Student: The target is a bacterial addiction module toxin of the RelE/StbE family.

Target sequence: MTAYKFVTTTTFDKEFKKLDKNVQKIIAKYIKSNLINSTNPFLKGKALTANLKGIWRYRIMNYRLLVEIKEEKFIIKALSIGHRREIYNLK

Starting minibinder: SMSLREMARRLRRLLREARRAAAERGAEGYDEEFDDEDMVDILMVVFGVSSETAERVVRVFRAMQ

Predicted starting complex, target first:
């Protein structure tokens, strides 16, 4: 049974740092409890489209965590974190 | 640009596709229910619209059901 590693991106890190400290604590606790060393990261996430293969979203209160799940490498890569009204400014 | 009604029509297929993708990864315990906030997220990702526009599309979608 293989555990997933959790890694971040520069974009996620910048977005995370802009959040209020209380929000940071809530999000960090969620990641630690549900994603770091997870053996099934899909159970609490949702794939929002078939066309963006490997892209999953987690709902954390009014915030959204967007990740890429690389199943072949057992990696969860945090792409973006933001308020539900502002997230998904993808190009 | 695409109208609210057209986006609402396409949402049914998008929900079906999203449920299938999630189900293929998990066995039991997947929450297959999509609430209004999930629909808003799908619309924002797929169509690149604001959350406010997506909320309007969801209301049209619900009225069509």
């Amino acid at each position: 049974m293989t555990a997933y590693k959790f890694v971040t991106t520069t974009t996620f890190d910048k977005e995370f740092k802009k959040l209020d400290k209380n929000v940071q604590k809530i999000i960090a606790k969620y990641i630690k409890s549900n994603l770091i060393n997870s053996t099934n990261p899909f159970l609490k996430g949702k794939a929002l489209t078939a066309n963006l293969k490997g892209i999953w979203r987690y709902r954390i209160m009014n915030y959204r965590l967007l990740v890429e799940i690389k199943e072949e490498k057992f990696i969860i890569k945090a792409l973006s974190i933001g308020h539900r009204r502002e997230i998904y400014n993808l190009k | 640009s695409m109208s609210l009604r057209e986006m609402a029509r396409r949402l049914r297929r998008l929900l079906r596709e999203a449920r299938r993708a999630a189900a293929e990864r998990g066995a039991e315990g997947y929450d297959e229910e999509f609430d209004d906030e999930d629909m808003v997220d799908i619309l924002m990702v797929v169509f690149g619209v604001s959350s406010e526009t997506a909320e309007r599309v969801v209301r049209v979608f619900r009225a069509m059901q």

Tutor: Every structure and outcome here is a computer prediction, with nothing measured in a lab.

Student: In the binder, loop residue Glu33 makes a backbone hydrogen bond to the target's Lys46, and Val45 in helix 2 rests against the target's Tyr88. What is the predicted binding consequence of E33P+V45I?

Tutor: Decline. Ile45 adds the target's Leu48 and Leu52, but Pro33 loses the hydrogen bond, and the binder's Phe34 comes off Lys46. Proline may distort the loop, though this mutant cannot separate the mutations. The starting sequence remains the working design.

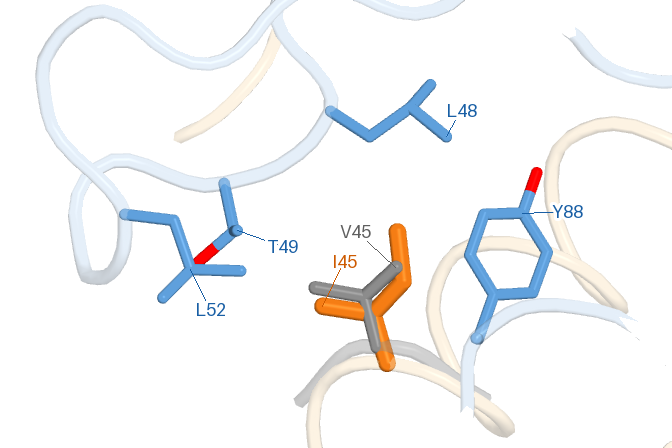
V45I with target Leu48, Thr49, Leu52 and Tyr88, showing the old side chain in gray, the new in orange and target residues in blue. Dashes in these pictures mark polar contacts in a single prediction; the discussion ignores those that don't recur across predictions.

Student: The binder's Tyr30, also in the loop, lies against the target's Phe42. Is Y30Q predicted to improve binding, or is it a liability?

Tutor: It's a predicted liability, so Tyr30 stays. Gln30 touches the target's Leu43 instead, and the binder's Ser51 gains a hydrogen bond to target Arg85. Those contacts probably fail to repay the lost packing between aromatic rings.

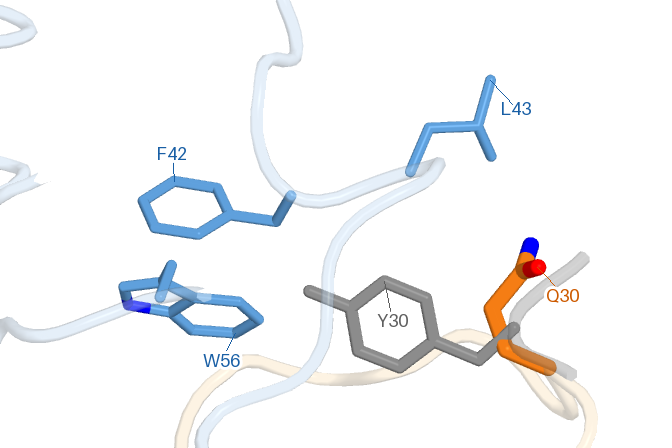
Y30Q with target Phe42, Leu43 and Trp56.

Student: Ser51, in the binder's helix 3, sits against the target's Arg85. Can the S51A mutant out-bind the working design?

Tutor: Yes, it is predicted to, and S51A is carried forward. Ala51 touches the same arginine, so contacts don't explain the gain. Alanine's greater tendency to form helices may contribute.

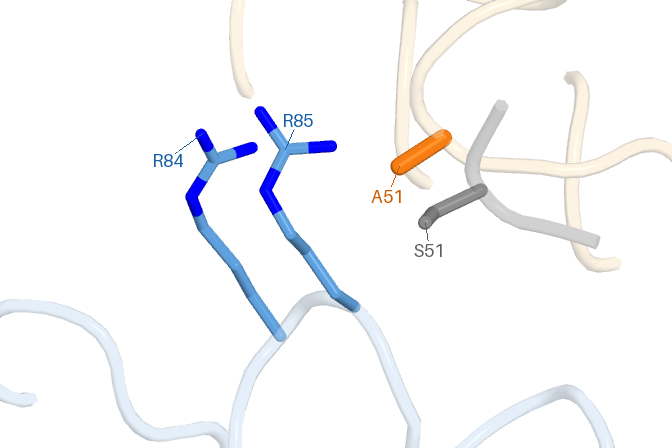
S51A beside target Arg84 and Arg85.

Student: Arg25 in binder helix 1 touches the target's Phe42 and Trp56 and forms a salt bridge with its Glu71. Would R25H be a gain or a loss for binding?

Tutor: Neither one, as modelled, so Arg25 stays. His25 keeps both aromatic neighbors and hydrogen bonds to Glu71, apparently a fair substitute for the salt bridge.

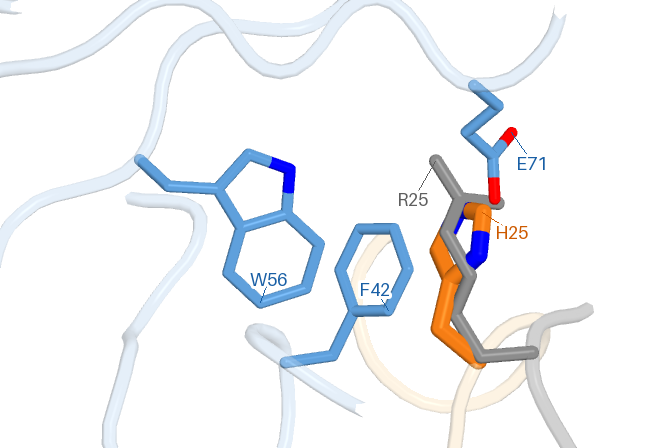
R25H with target Phe42, Trp56 and Glu71.

Student: Asp35 in the binder's loop forms a salt bridge with the target's Arg59. Is the D35H mutant worse at binding than the working design?

Tutor: Yes, it is predicted to be far worse, and is dropped. His35 only grazes Arg59. The binder's Val45 gains target Leu48, but its Asp41 loses a hydrogen bond to target Tyr88 and its Met44 leaves target Arg85. In this design, removing an acid from a basic patch may unsettle the adjoining helix.

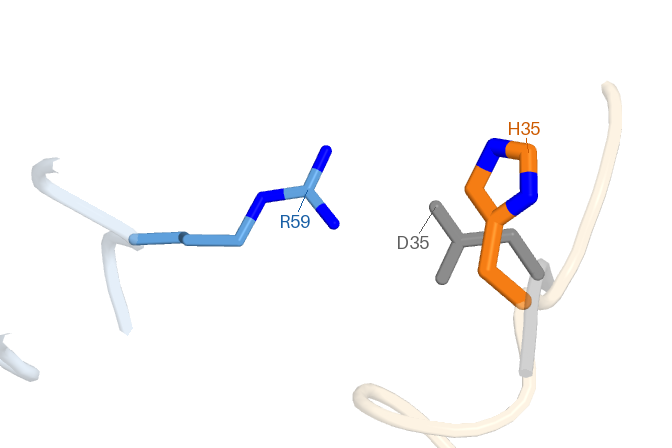
D35H beside target Arg59.

Student: Back to the binder's Glu33 and its backbone bond to target Lys46. How would you sum up the expected effect of E33K on binding?

Tutor: None, and Glu33 stays. Lys33 keeps the bond despite the reversed charge. Set beside the proline mutant, this suggests that the backbone matters more here than the charge.

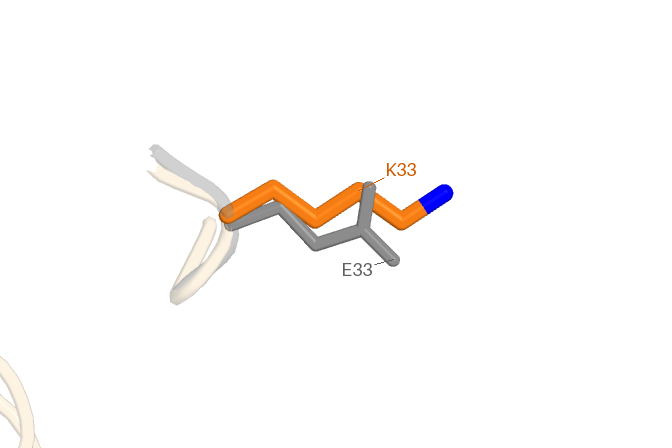
E33K, with no target residue near enough to draw.

Student: The binder's Arg25 still meets target Phe42, Trp56 and Glu71, and its Val45 meets target Tyr88. Does R25H+V45I improve binding, or is it a liability?

Tutor: Neither; the prediction is neutral, and the pair is left behind. His25 touches the same partners, hydrogen bonding to Glu71, and Ile45 adds target Leu48. The binder's Ala18 also meets Leu48, and its Glu52 pairs with target Arg85. Extra contacts need not make a better design.

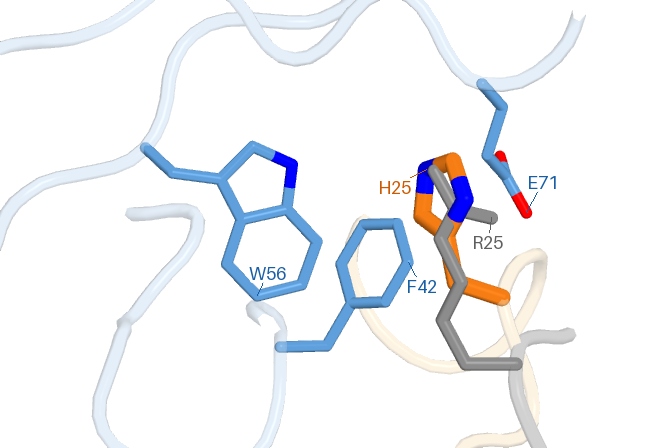
R25H among target Phe42, Trp56 and Glu71.

Student: Glu24 in binder helix 1 has no lasting contact, Arg25 has those same partners, and Ala51 touches target Arg85. Can E24R+R25H+A51R out-bind the working design?

Tutor: Yes, in the prediction it can, and it becomes the working design. Arg24 reaches the target's Asn51, while His25 keeps its packing and hydrogen bonds to both Asn51 and Glu71. The binder's Arg51 hydrogen bonds to the backbone of target Arg84, Arg85 and Ile87. Binder Glu17, Ala21 and Ala27 also settle against the target, although helix 2 loses some contacts, including Asp41's salt bridge to target Arg64. Better seating of helix 1 may explain the gain, but no single mutation can take the credit.

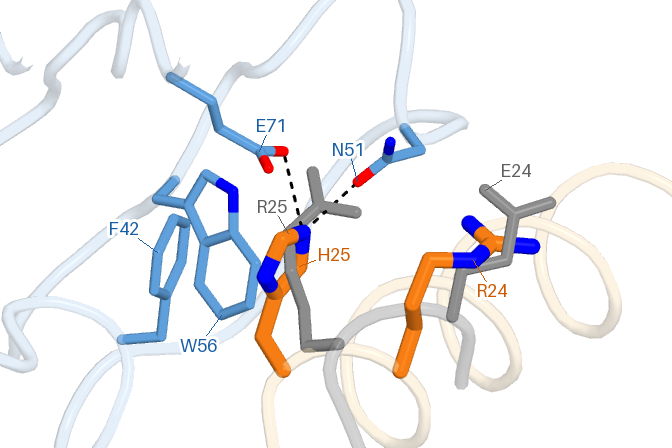
R25H and E24R with target Phe42, Asn51, Trp56 and Glu71.

Student: The binder's Arg24 now leans on target Asn51, while Glu55 in helix 3 has no stable partner at this stage. Would R24I+E55Y be a gain or a loss?

Tutor: Neither is predicted, so the working design stands. Ile24 only brushes Asn51, the binder's Ala21 loses it, and Tyr55 finds no partner. That packing around Asn51 seems dispensable here.

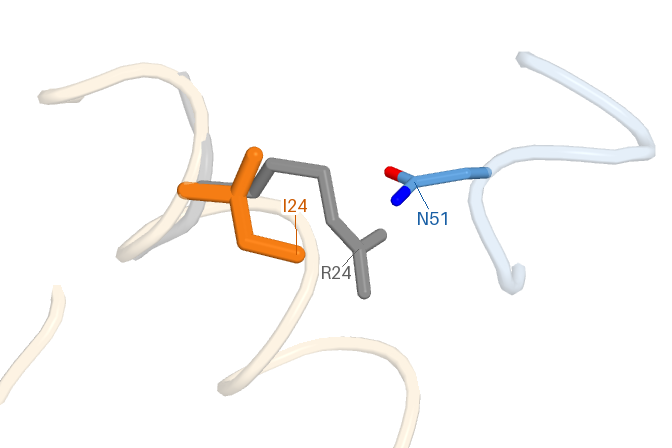
R24I beside target Asn51.

Student: Ala22 in binder helix 1 scarcely reaches target Ala47 and Trp56, and Val46 in helix 2 just skims target Leu48 and Thr49. Is A22Q+V46N worse at binding than the working design?

Tutor: No, it is predicted to be better, and both mutations are kept. Gln22 lies against target Lys46, Ala47 and Trp56 and hydrogen bonds to the Ala47 backbone. The binder's Asn46 bonds to the Leu48 backbone. Side-chain amides plausibly suit the exposed peptide groups of this target loop, though either mutation could supply most of the gain.

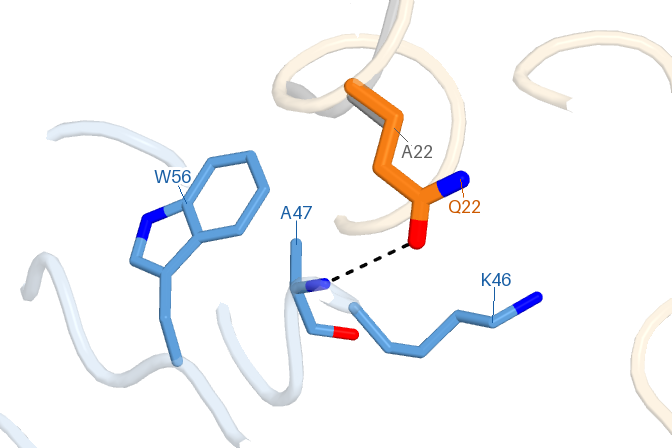
A22Q with target Lys46, Ala47 and Trp56.

Student: The binder's Val45 now contacts target Ile55 and Tyr88. What is the computed binding consequence of V45I alone?

Tutor: None, so Val45 stays. Ile45 keeps Tyr88 and trades Ile55 for the target's Leu66. This hydrophobic patch seems to accept either branched side chain, which casts further suspicion on the proline in E33P+V45I.

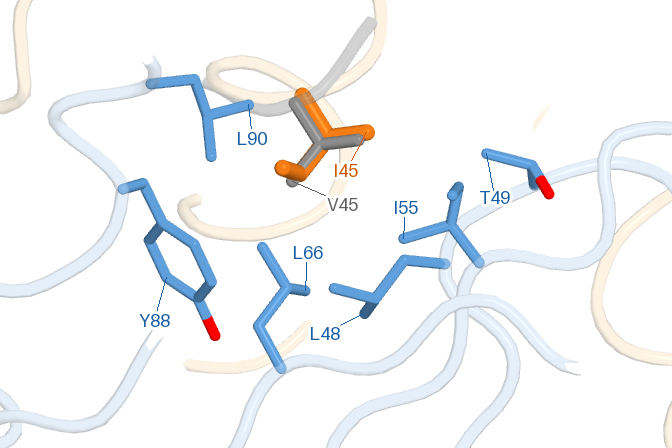
V45I among target Leu48, Thr49, Ile55, Leu66, Tyr88 and Leu90.

Student: Arg10 in binder helix 1 doesn't engage the target. Does R10E help binding, or is it a liability?

Tutor: Neither; it's modelled as neutral and isn't kept. Glu10 has no lasting contact either, which probably explains why the charge reversal is tolerated.

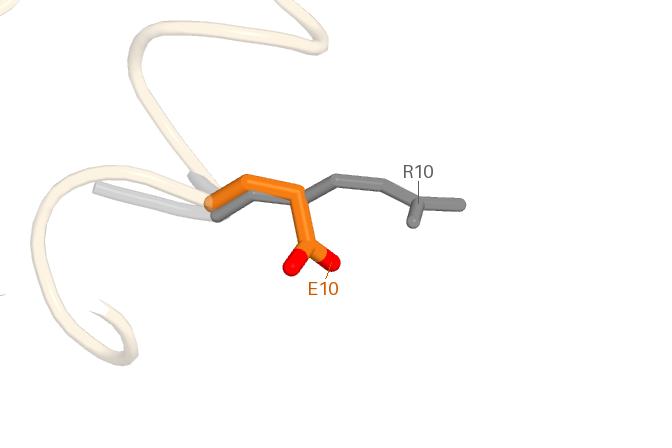
R10E, with no target residue close enough to show.

Student: The binder's Asp35 pairs with target Arg59, and its Arg51 bonds to the backbone of target Arg84, Arg85 and Ile87. Can D35S+R51A out-bind the working design?

Tutor: No, the prediction is a tie, and neither mutation is adopted. Ser35 hardly reaches Arg59 and Ala51 lets go of the target, while binder Val45 gains target Leu48. The contacts don't explain why this costs so little, but neither old side chain appears essential now.

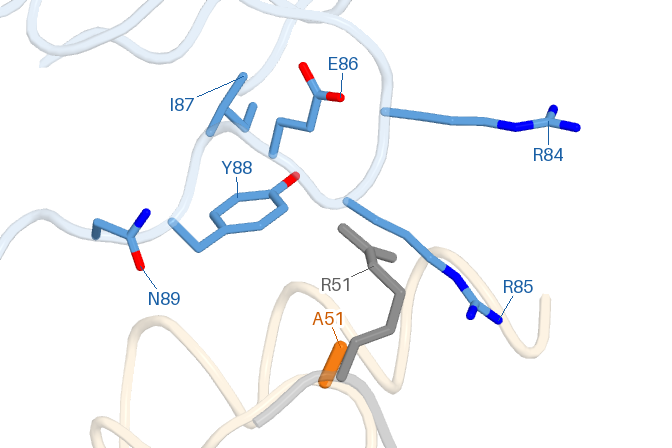
R51A with target Arg84, Arg85, Glu86, Ile87, Tyr88 and Asn89.

Student: Glu17 in binder helix 1 touches target Ala50. Glu28 in the binder's loop lies against target Leu43, their backbones hydrogen bonded. Would E17D+E28M be a gain or a loss?

Tutor: Neither one, by prediction, so both glutamates stay. Asp17 keeps Ala50, while Met28 disengages. The loop may compensate, since binder Ala27, Tyr30 and Asp31 pick up target Leu43, Lys44 and Lys46, respectively.

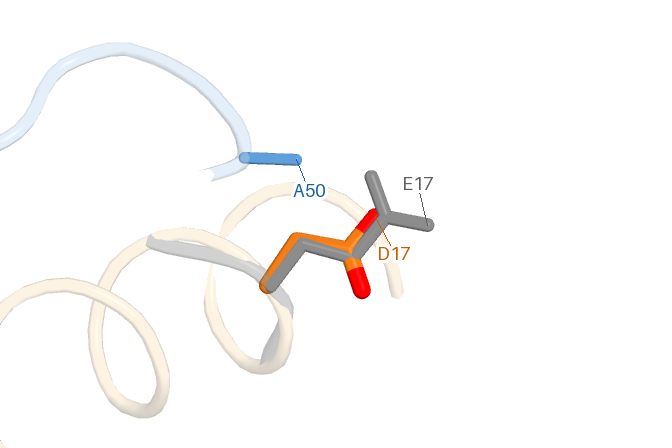
E17D beside target Ala50.

Student: The binder's Gln22 touches target Lys46 and Trp56 and bonds to the Ala47 backbone. Its Arg24 touches target Asn51 and now forms a salt bridge with Glu71. Is Q22W+R24T worse at binding than the working design?

Tutor: Yes, it is expected to be worse, and is discarded. Trp22 keeps Lys46 and Trp56 but bonds to the backbone of target Gly45 instead, and binder Ala18 also loses Ala47. Thr24 lacks the salt bridge and only grazes Asn51. Losing the hold on Ala47, the charge pair or both could be responsible.

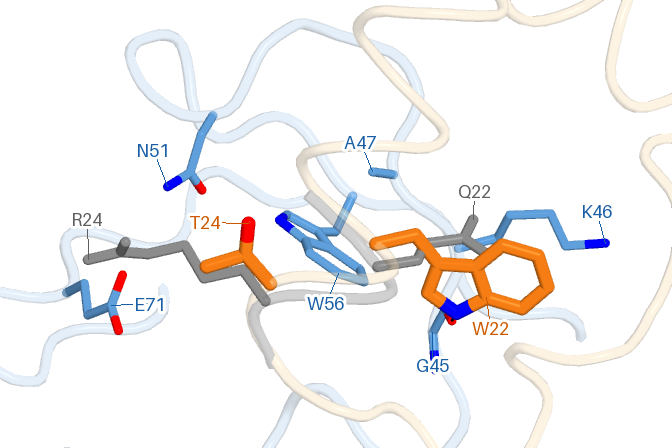
Q22W and R24T with target Gly45, Lys46, Ala47, Asn51, Trp56 and Glu71.

Student: Phe47 in binder helix 2 has no regular partner on the target. What verdict describes the predicted effect of F47L on binding?

Tutor: None, and Phe47 stays. Leu47 is equally uninvolved, and as another hydrophobic residue it may fill much the same role within the binder.

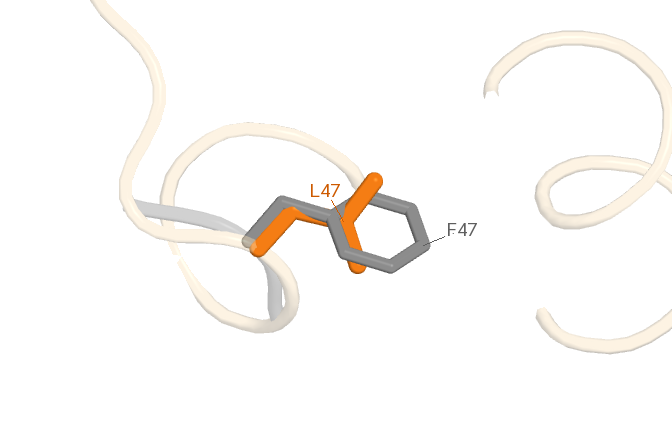
F47L, with no target residue within drawing distance.

Student: The binder's Arg24 holds target Asn51 and Glu71, its Glu28 holds target Leu43, and its Ile42 in helix 2 rests on target Leu48. Does R24Y+E28I+I42L improve binding, or is it a liability?

Tutor: It's a liability in the model, so the working design stands. Tyr24 loses the salt bridge and merely brushes Asn51, and Ile28 detaches. Leu42 keeps Leu48, and binder Glu33 regains its backbone bond to target Lys46. As in Q22W+R24T, losing Arg24's salt bridge is a plausible cost, but neither mutant isolates it.

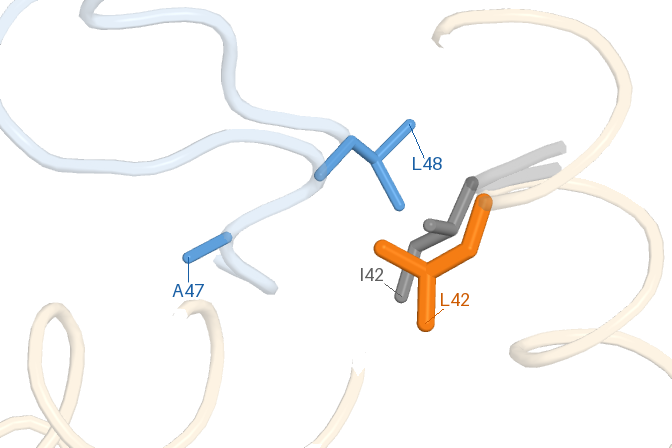
I42L with target Ala47 and Leu48.

Student: The binder's Asp35 pairs with target Arg59, its Glu37 in helix 2 pairs with target Arg59 and Arg64, and its Arg51 grips the target backbone around Arg85. Can D35Q+E37M+R51E out-bind the working design?

Tutor: No, it is predicted to fall far short, and is dropped. Gln35 loses contact, and Met37 lies against target Arg59 and Arg84 with no charge to offer. Glu51 swaps the backbone bonds for a salt bridge to Arg84, and binder Asp41 regains Arg64. Since D35S+R51A is tolerated, losing Glu37 is the leading suspect, though the different replacements at 35 and 51 could also matter.

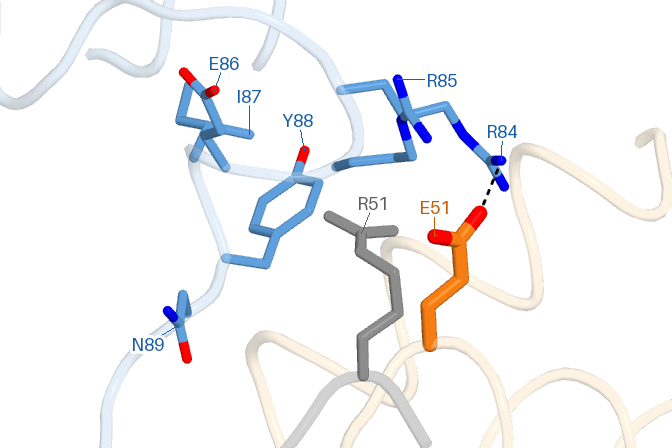
R51E with target Arg84, Arg85, Glu86, Ile87, Tyr88 and Asn89.

Student: In the binder's loop, Glu28 bonds to target Leu43 and Asp35 pairs with target Arg59. Would E28S+D35H be a gain or a loss for binding?

Tutor: Neither one, as computed, so it isn't adopted. Both new residues disengage, while binder Ala27 meets Leu43, and binder Asp31 and Glu33 make backbone bonds to target Lys46. D35H alone is very costly in the earlier design, so its effect depends on context. The loop's new bonds, or the mutations kept since then, may cushion the loss.

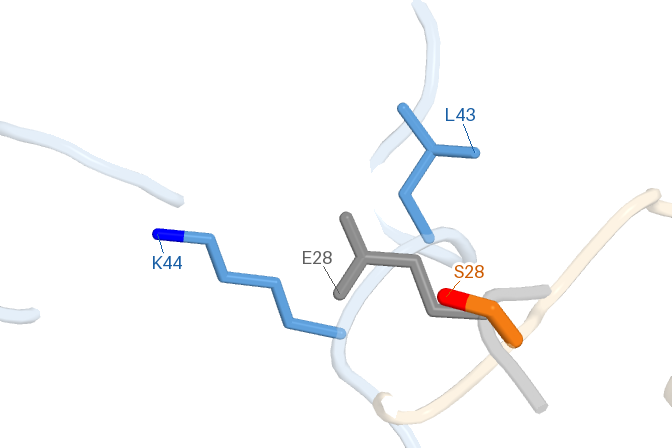
E28S with target Leu43 and Lys44.

Student: Which design is best overall?

Tutor: The working design, carrying A22Q+E24R+R25H+V46N+S51R relative to the start. It is predicted to bind far better than the starting design, and its interface is modelled with confidence.

Final sequence: SMSLREMARRLRRLLREARRAQARHGAEGYDEEFDDEDMVDILMVNFGVSRETAERVVRVFRAMQ

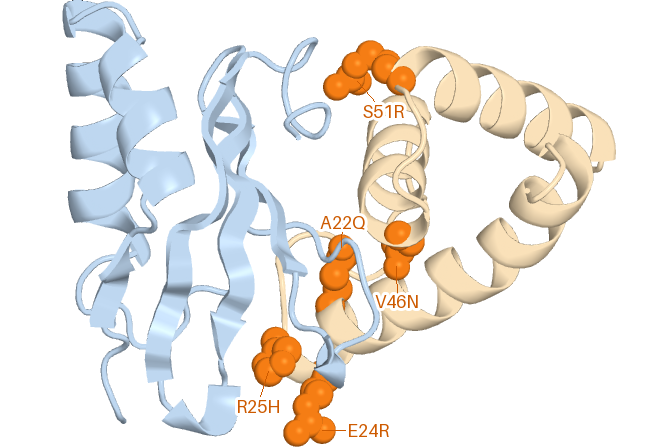
The whole final complex, with the target pale blue, the binder pale orange and side chains that differ from the start as orange spheres.

Student: So what does this target want from a binder?

Tutor: The predictions favor an acidic center, with binder Glu37, Asp38 and Asp41 facing the target's Lys46, Arg57, Arg59 and Arg64. Beside it, hydrophobic Ile42, Met44 and Val45 cover the target's Leu48, Ile55 and Tyr88, with isoleucine serving equally at 45. The case for Asp38, Asp41 and Met44 rests on contacts alone, since no mutant changes them.

Around that center, they favor amides at binder positions 22 and 46 that bond to the target's loop backbone, and Arg24 with His25 by the target's Asn51, Trp56 and Glu71. In the early design, binder position 30 does better with tyrosine than glutamine, and 51 with alanine than serine. Arginine at 51 adds backbone bonds but appears replaceable.

They argue against proline in the binder's loop at 33, and against replacing Arg24 while adding bulk at 22 or changing 28 and 42, though that evidence comes from combined mutations. Above all, they discourage stripping acids from opposite the target's arginines: Asp35 can sometimes be spared, but the largest predicted losses both remove negative charge there.